# A minibinder against a restriction-modification specificity protein

The starting design is an 82-residue minibinder that lays two helices against a largely helical site on its target, a bacterial type I restriction modification DNA specificity domain-containing protein.

Target sequence: MGTNCLSNYKICDLNKVVWFQEGPGVRKNQFRTSGVKLLNVGNICDRKLVLDKTSIYISEEEAYGKYKHFLVDEGDLLIASSGIKVEYFDKKITFAEKKHLPLCMNTSTIRFKVIDKDVLDINYFRYFLTSKYFTRQIQFHITGSAQLNFGPSHLNKMKIILPLISEQRRIAERLDKVQKLIALQKNNLRS

Starting binder sequence: MDPLERLKQLLIAILLFGSVAPKGDFEIDGKEIEVSIFIDDNDIVYFVDENGKLVKKFSWEEFLDFLEKKIKRILREERKKE

Computed backbone of the complex, before any changes:
Amino acid sequence: MGTNCLSNYKICDLNKVVWFQEGPGVRKNQFRTSGVKLLNVGNICDRKLVLDKTSIYISEEEAYGKYKHFLVDEGDLLIASSGIKVEYFDKKITFAEKKHLPLCMNTSTIRFKVIDKDVLDINYFRYFLTSKYFTRQIQFHITGSAQLNFGPSHLNKMKIILPLISEQRRIAERLDKVQKLIALQKNNLRS
Amino acid sequence: MDPLERLKQLLIAILLFGSVAPKGDFEIDGKEIEVSIFIDDNDIVYFVDENGKLVKKFSWEEFLDFLEKKIKRILREERKKE
């Protein structure tokens, strides 16, 4: 029974299967009280994107001008990549939805797009990011820090475990059921 | 490490790294025991003790029911610490 681990694994460079981008360094003097919302680390809470509290904006002119290629698209996977303890990283991963847009990336946040949906499943990738396989690779490159602090240069050195796409979807489906079960039990205890 | 996060990491390891049988502590018949966990291609979950003896076998749905009990226990114990 211990031999059912014979699924075909492929280990490949992360940047061959996922596109990623960190936001620009927007200066404080560019902050506005209206316009296009600017994503901050604090907006990603408990696996959700929360934009209705203390939102910072940039002007529409800058957002659709010099920062146009940093605008978030529906379905982008978003993470906070700075100042995060490893055990909390799972809570700093979420998907952008249409209701969150328009939204501009900022420094210390990274967005991901799957290059080929027949090669990498985005939900599998979401769980892969929380695995020790991924987080230990990051920690190796940022030695001397108890907190995750990484960007595209680190991601360009990362590897991903890439089973067949059908197995990726099965893994993600199983983990979705577990996460749903946990969420349900937390809600029941609150009532 | 948070017990619930530890449980998540165990499940991630089982599913991603299939060639390694990660170990976890589970209450089985009123006793806490350490088991190695495997999942086959038919979604059958196997608990094996330190001697290699099969302790429990679950369908995936039975395993979710089993996990629900452990999750409830973890959450109750976290509440007591608060």
């Amino acid at each position: 029974m211990g031999t059912n681990c014979l699924s075909n694994y492929k280990i490949c460079d992360l940047n061959k299967v996922v596109w990623f981008q960190e936001g620009p360094g927007v200066r404080k003097n560019q902050f506005r009280t209206s316009g296009v919302k600017l994503l901050n680390v604090g907006n990603i809470c408990d696996r959700k994107l929360v934009l209705d509290k203390t939102s910072i904006y940039i002007s529409e002119e800058e957002a659709y001008g010099k920062y146009k290629h940093f605008l978030v698209d529906e379905g982008d996977l978003l993470i906070a990549s700075s100042g995060i303890k490893v055990e909390y990283f799972d809570k700093k991963i979420t998907f952008a939805e249409k209701k969150h847009l328009p939204l501009c990336m900022n420094t210390s946040t990274i967005r991901f797009k799957v290059i080929d949906k027949d090669v990498l499943d985005i939900n599998y990738f979401r769980y892969f990011l929380t695995s020790k396989y991924f987080t230990r690779q990051i920690q190796f490159h940022i030695t001397g820090s108890a907190q995750l602090n990484f960007g595209p240069s680190h991601l360009n050195k990362m590897k991903i475990i890439l089973p067949l796409i059908s197995e990726q979807r099965r893994i993600a489906e199983r983990l979705d059921k577990v996460q749903k079960l946990i969420a349900l039990q937390k809600n029941n205890l609150r009532s | 490490m948070d017990p619930l996060e530890r449980l998540k990491q165990l499940l991630i390891a089982i599913l991603l790294f299939g060639s390694v049988a990660p170990k976890g502590d589970f209450e089985i018949d009123g006793k806490e025991i350490e088991v190695s966990i495997f999942i086959d291609d038919n979604d059958i979950v196997y608990f094996v003790d330190e001697n290699g003896k099969l302790v429990k076998k679950f369908s995936w749905e039975e395993f979710l029911d089993f996990l629900e009990k452990k999750i409830k226990r973890i959450l109750r114990e976290e509440r007591k610490k608060e």

On the binder's first helix, Leu11, Ile12, Leu15 and Leu16 cover a hydrophobic patch that includes target Tyr124, Phe128, Leu175 and Val178. The second helix runs from binder Trp60, beside target Arg174, to binder Arg79, beside target Leu189. Asp43, on a binder strand, forms a salt bridge with target Arg174.

All structures and binding changes here reflect a computer model's assessment of each variant, not measurements.

## Hydrophobic contacts and their surroundings

What happens with isoleucine in place of Leu15 and arginine in place of Lys72 on the binder?

The pair is predicted to be harmless, and the starting design remains the running best. Isoleucine meets target Ile171, Arg174 and Leu175, just as its isomer leucine does. Arginine keeps lysine's contact with target Gln185 and adds a hydrogen bond to it, without evident benefit.

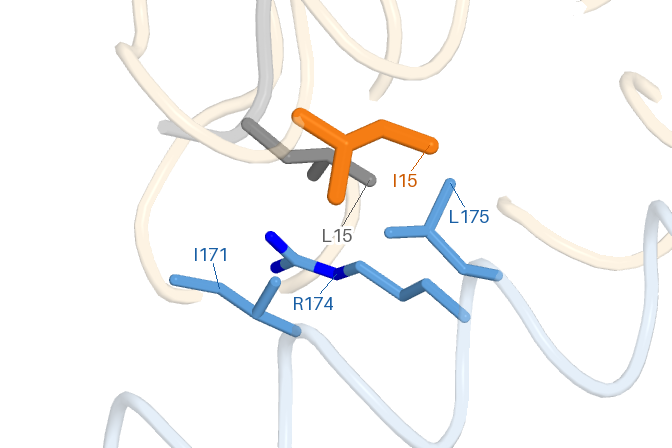
Isoleucine in place of binder Leu15 near target Ile171, Arg174 and Leu175, with the old side chain gray, the new one orange and target residues blue. Only one of the repeated predictions is pictured each time, with dashes for its possible hydrogen bonds; only those that persist from model to model count as bonds in the text.

How does the binder fare with methionine in place of Asp43 and proline in place of Leu75?

It is expected to be a weaker binder, and neither substitution is kept. The candidate cannot be placed reliably on the target, so its contacts are unknown. Methionine cannot reproduce aspartate's salt bridge with target Arg174, and proline may distort the helix where leucine rests on target Gln185, Lys186 and Leu189. Either could be responsible.

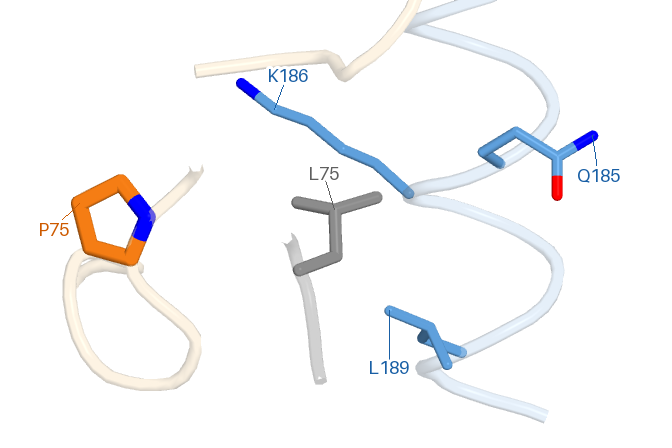
Proline in place of binder Leu75, overlaid on the earlier design's pose, with target Gln185, Lys186 and Leu189.

What does valine in place of Leu11 do?

It is expected to enhance affinity greatly, and this candidate becomes the running best. Leucine lies against target Val178, whereas the shorter, beta-branched valine lies against target Leu175. Binder Asp43 also gains close contact with target Arg174. A plausible reading is that less bulk lets the binder settle more snugly while the position stays hydrophobic.

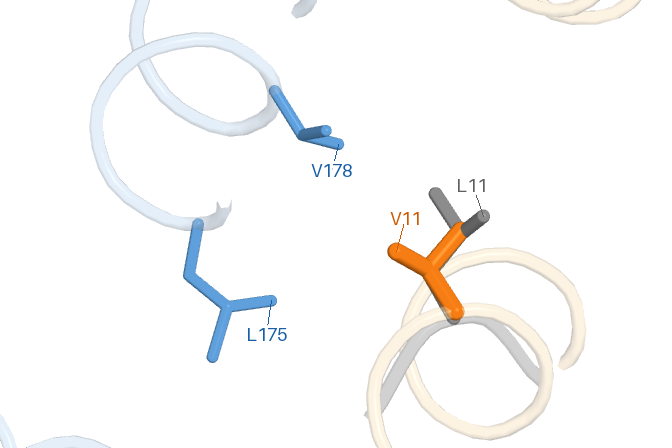
Valine in place of binder Leu11, with target Leu175 and Val178.

What follows from glutamate in place of Ile39 and phenylalanine in place of Leu67?

This candidate is a far poorer predicted binder and is dropped. Isoleucine only grazes target Cys5, while glutamate forms salt bridges with target Arg170 and Arg174. Phenylalanine turns leucine's faint contact with target Val178 into a fuller one. Elsewhere, binder Asp2 and Leu4 gain contacts, and binder Gln9 loses target Lys132.

These mostly attractive changes do not explain the result. A charge replacing a hydrophobic strand residue, or a bulkier ring, might disturb the binder's own packing.

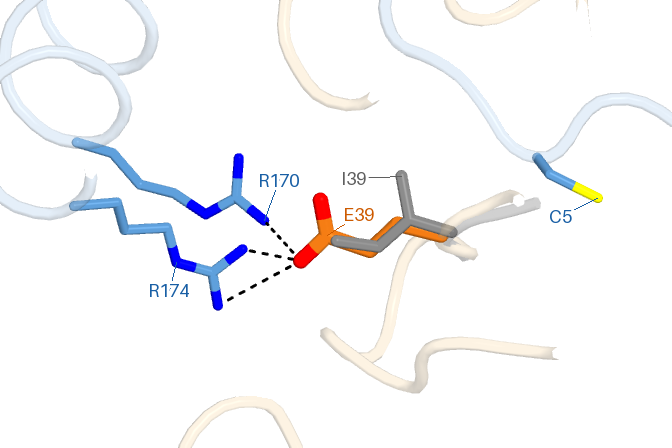
Glutamate in place of binder Ile39, with target Cys5, Arg170 and Arg174.

## The polar rim and the helix ends

How does the design respond to glutamine in place of Glu5 and proline in place of Gly18?

It is predicted to bind more tightly, so both substitutions join Val11 in the running best. Glutamate lightly brushes target Glu87, and glutamine lightly brushes target Asp90, so removing a negative charge may ease repulsion near these acids. In the binder's loop, glycine hardly reaches target Cys5, while proline rests on target Leu6 and may stiffen the backbone. Their contributions cannot be separated.

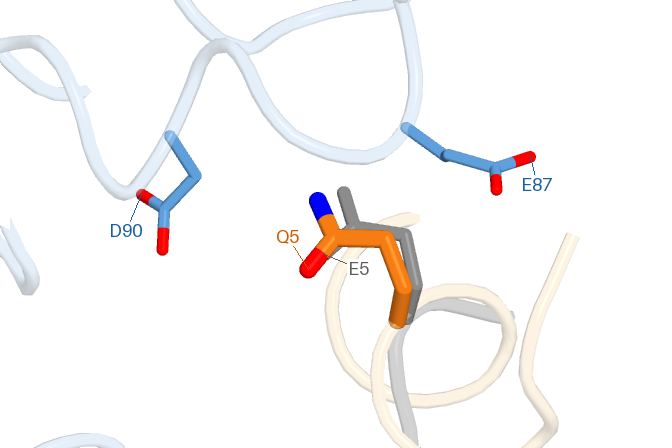
Glutamine in place of binder Glu5, with target Glu87 and Asp90.

What is the effect of arginine in place of Lys81?

It is predicted to be harmless, and the running best stays as it is. Neither side chain makes lasting contact with the target from this end of the second helix, and the charge is the same.

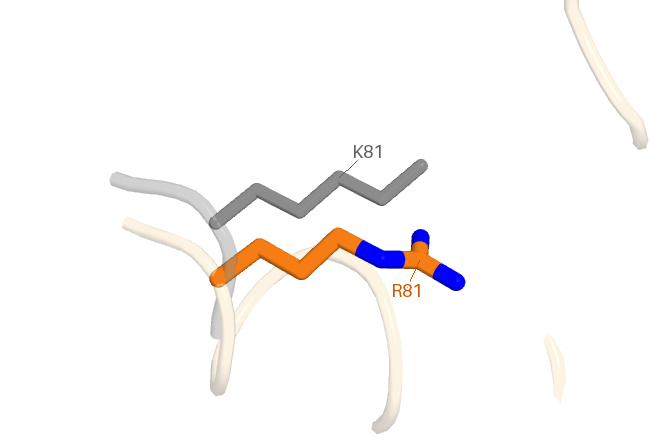
Arginine in place of binder Lys81, with no target residue near enough to draw.

What comes of glutamate in place of Lys8, glutamate in place of Pro22 and valine in place of Phe66?

The combination is predicted to be helpful, and all three are carried forward. Binder Lys8 pairs with target Asp90 but sits near the positive target Arg47. Glutamate reverses this, pairing with Arg47 while lying near the negative Asp90, and it also contacts target Ile182. Binder Glu22 forms a salt bridge with target Lys132, where proline has no lasting contact. Neither residue at binder position 66 engages the target steadily.

Meanwhile, binder Gln5 gains hydrogen bonds to target Asp90 and the backbone of target Glu87. Binder Gln9 loses target Lys132, and binder Glu61 and Leu64 lose target Lys177. The new polar network may outweigh these losses, though no single substitution can be credited.

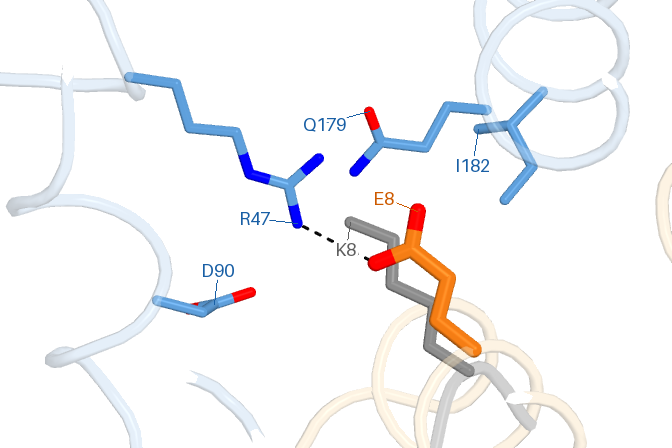
Glutamate in place of binder Lys8, with target Arg47, Asp90, Gln179 and Ile182.

How does tryptophan in place of Arg79 compare?

Predicted affinity is about the same, and arginine stays. Its hydrogen bond to the backbone of target Leu189 gives way to ring contact with that residue, while binder Leu75 loses its own contact there. The candidate seems to trade interactions of similar worth.

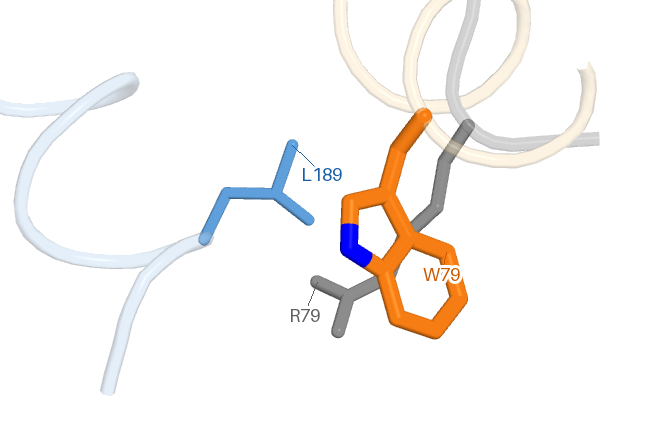
Tryptophan in place of binder Arg79, with target Leu189.

## The loop after the first helix and the two helical faces

What happens with isoleucine in place of Pro18, valine in place of Asp41 and glutamate in place of Trp60?

The candidate is predicted to bind far more weakly and is set aside. No dependable bound arrangement emerges, so only the old contacts offer clues. Proline lies against target Tyr9 in the running best, tryptophan covers target Arg174, and the aspartate has no lasting partner on the target. Losing the loop's rigidity or the broad aromatic ring could matter, but the cause is unresolved.

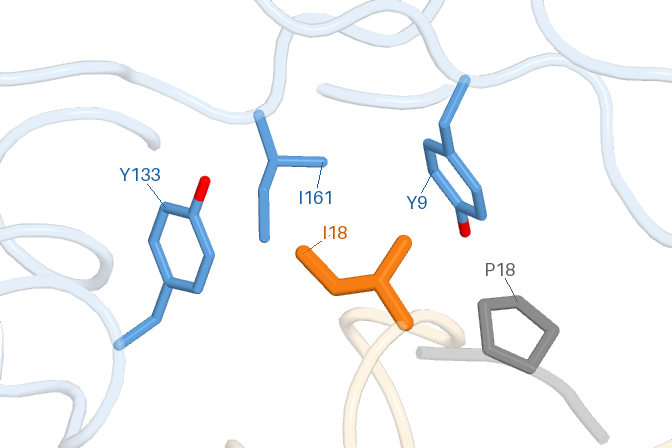
Isoleucine in place of binder Pro18, overlaid on the earlier design's pose, with target Tyr9, Tyr133 and Ile161.

What about lysine in place of Gln9, tyrosine in place of Phe17 and tryptophan in place of Arg79?

This is a comparable predicted binder, and none of the three is kept. Lysine preserves glutamine's hydrogen bond to the backbone of target Thr130. Tyrosine retains phenylalanine's contact with target Tyr133 but exchanges target Ile161 for target Tyr9. Tryptophan gives up arginine's hydrogen bond and only skims target Leu189. New contacts from binder Ile12 and Leu16 to target Tyr127 and Tyr133, respectively, bring no net gain.

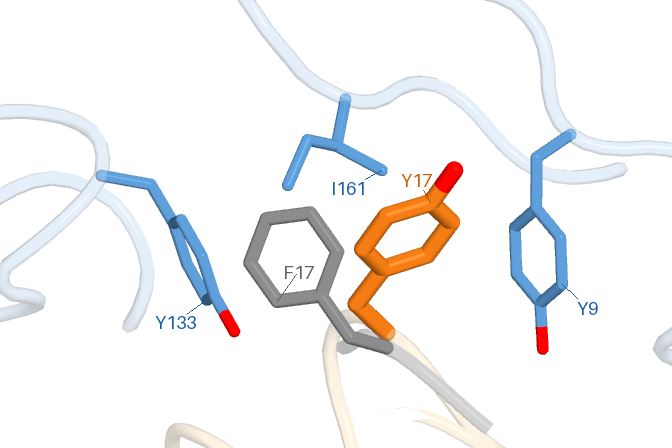
Tyrosine in place of binder Phe17, with target Tyr9, Tyr133 and Ile161.

How does a candidate fare with valine in place of Ile12, methionine in place of Leu75 and tyrosine in place of Arg79?

It is expected to bind about as tightly, leaving the running best unchanged. Valine still meets target Ser131 and Leu175, and methionine still spans target Gln185, Lys186 and Leu189, suggesting that both sites accept similar hydrophobic residues. Tyrosine leans on Leu189 without arginine's hydrogen bond. Binder Glu22 loses its salt bridge with target Lys132, and binder Glu68 its hydrogen bond to target Gln185, at no apparent net cost.

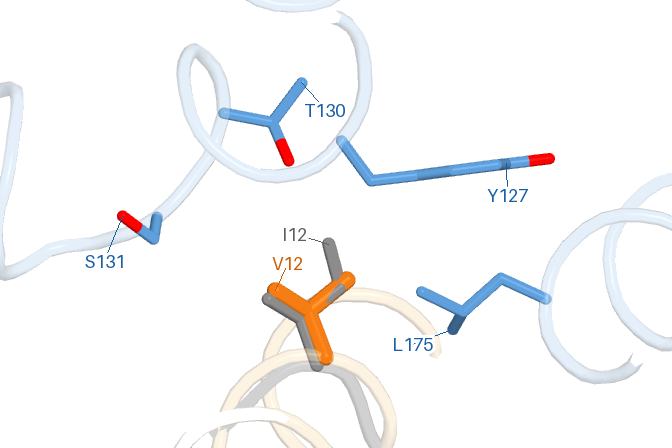
Valine in place of binder Ile12, with target Tyr127, Thr130, Ser131 and Leu175.

What does phenylalanine in place of Leu4 do?

It is predicted to be harmless but is not adopted. Leucine only grazes target Ile182 and Lys186, whereas the larger ring rests against both. Binder Asp2 also gains a salt bridge with target Lys91. The contacts do not explain why no benefit follows.

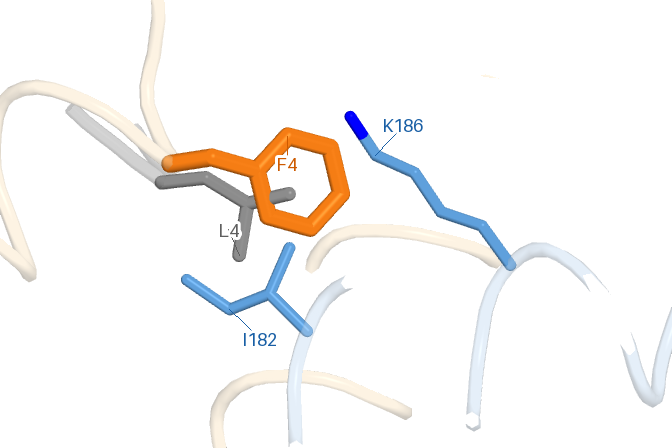
Phenylalanine in place of binder Leu4, with target Ile182 and Lys186.

What follows from valine in place of Ile71?

Expected affinity hardly changes, and isoleucine stays. Both beta-branched residues reach target Leu181, Ile182 and Gln185, so isoleucine's extra carbon appears dispensable.

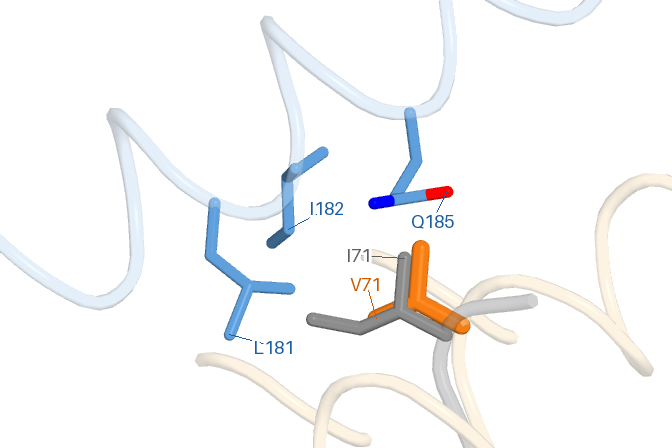
Valine in place of binder Ile71, with target Leu181, Ile182 and Gln185.

What is the effect of aspartate in place of Trp60 and valine in place of Leu75?

The pair is expected to reduce affinity and is discarded. Aspartate keeps contact with target Arg174 and adds a salt bridge, but offers much less surface than tryptophan. Valine retains target Gln185 and Leu189 while losing target Lys186. Binder Leu4, Leu16 and Leu64 gain contacts, which apparently do not compensate. Reduced coverage at either site, or valine's lower preference for helices, may account for the result.

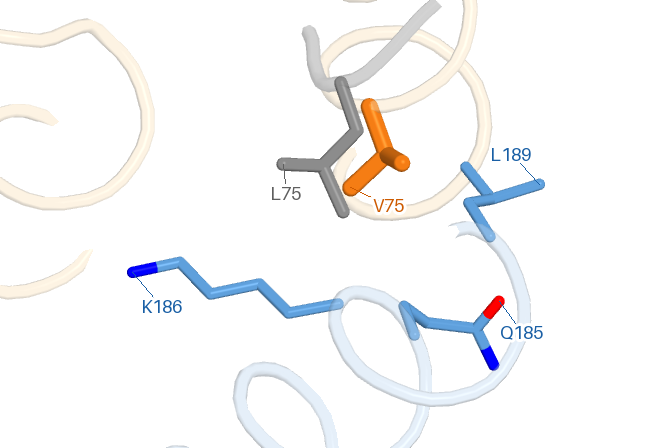
Valine in place of binder Leu75, with target Gln185, Lys186 and Leu189.

How does the design respond to alanine in place of Phe17 and valine in place of Ile37?

It is expected to be a stronger binder and becomes the running best. Alanine keeps phenylalanine's contact with target Tyr133 but gives up target Ile161. Neither residue at binder position 37 has a steady target partner.

Binder Ala13 now touches target Tyr133 and forms a backbone hydrogen bond with it, and binder Ile12 gains target Tyr127, although binder Gln5 sits less closely against target Asp90. Removing the ring may let the first helix approach these tyrosines, but the strand substitution could also contribute.

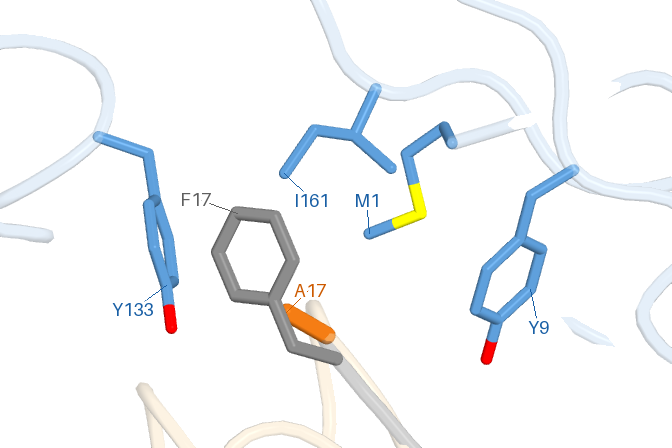
Alanine in place of binder Phe17, with target Met1, Tyr9, Tyr133 and Ile161.

## The whole interface

The overall best design carries Gln5, Glu8, Val11, Ala17, Pro18, Glu22, Val37 and Val66. It is a far better predicted binder than the starting design, and its interface is modelled with confidence.

Final binder sequence: MDPLQRLEQLVIAILLAPSVAEKGDFEIDGKEIEVSVFIDDNDIVYFVDENGKLVKKFSWEEFLDVLEKKIKRILREERKKE

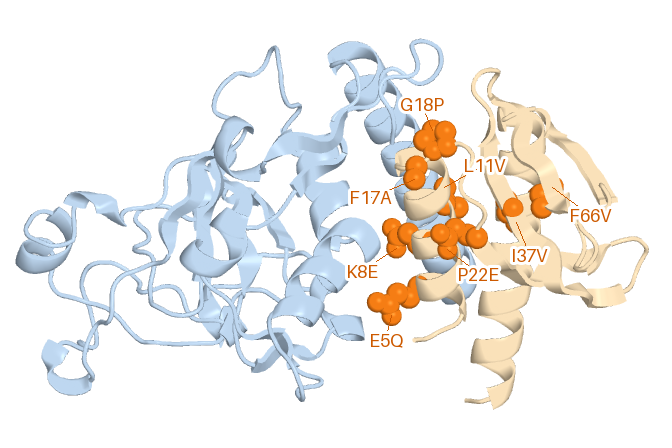
The final complex, with the target pale blue, the binder pale orange and side chains that differ from the start as orange spheres.

The predictions favor a hydrophobic first helix without excess bulk. Binder Val11, Ile12 and Leu15 gather around target Leu175, while binder Ala13 and Leu16 meet the target's aromatic residues. Valine at binder position 11 has the clearest support, as the only gain from a lone substitution. In the following loop, a small Ala17 and a rigid Pro18 are favored, each in combination with another change.

At the rim, the favored arrangement has neutral binder Gln5 beside target Glu87 and Asp90, with acidic binder Glu8 and Glu22 facing target Arg47 and Lys132. Binder Asp43 pairs with target Arg170 and Arg174. On the second helix, the predictions favor keeping aromatic Trp60 over target Arg174, a branched hydrophobic residue at position 71, and leucine or methionine at 75. Binder positions 4, 79 and 81 tolerate the alternatives tried.

The binder changes to avoid are acids at 39 or 60, proline or valine at 75, and loss of Asp43 or Pro18, although each appears only alongside other substitutions. An added salt bridge or a larger side chain is not, by itself, a sign of higher predicted affinity.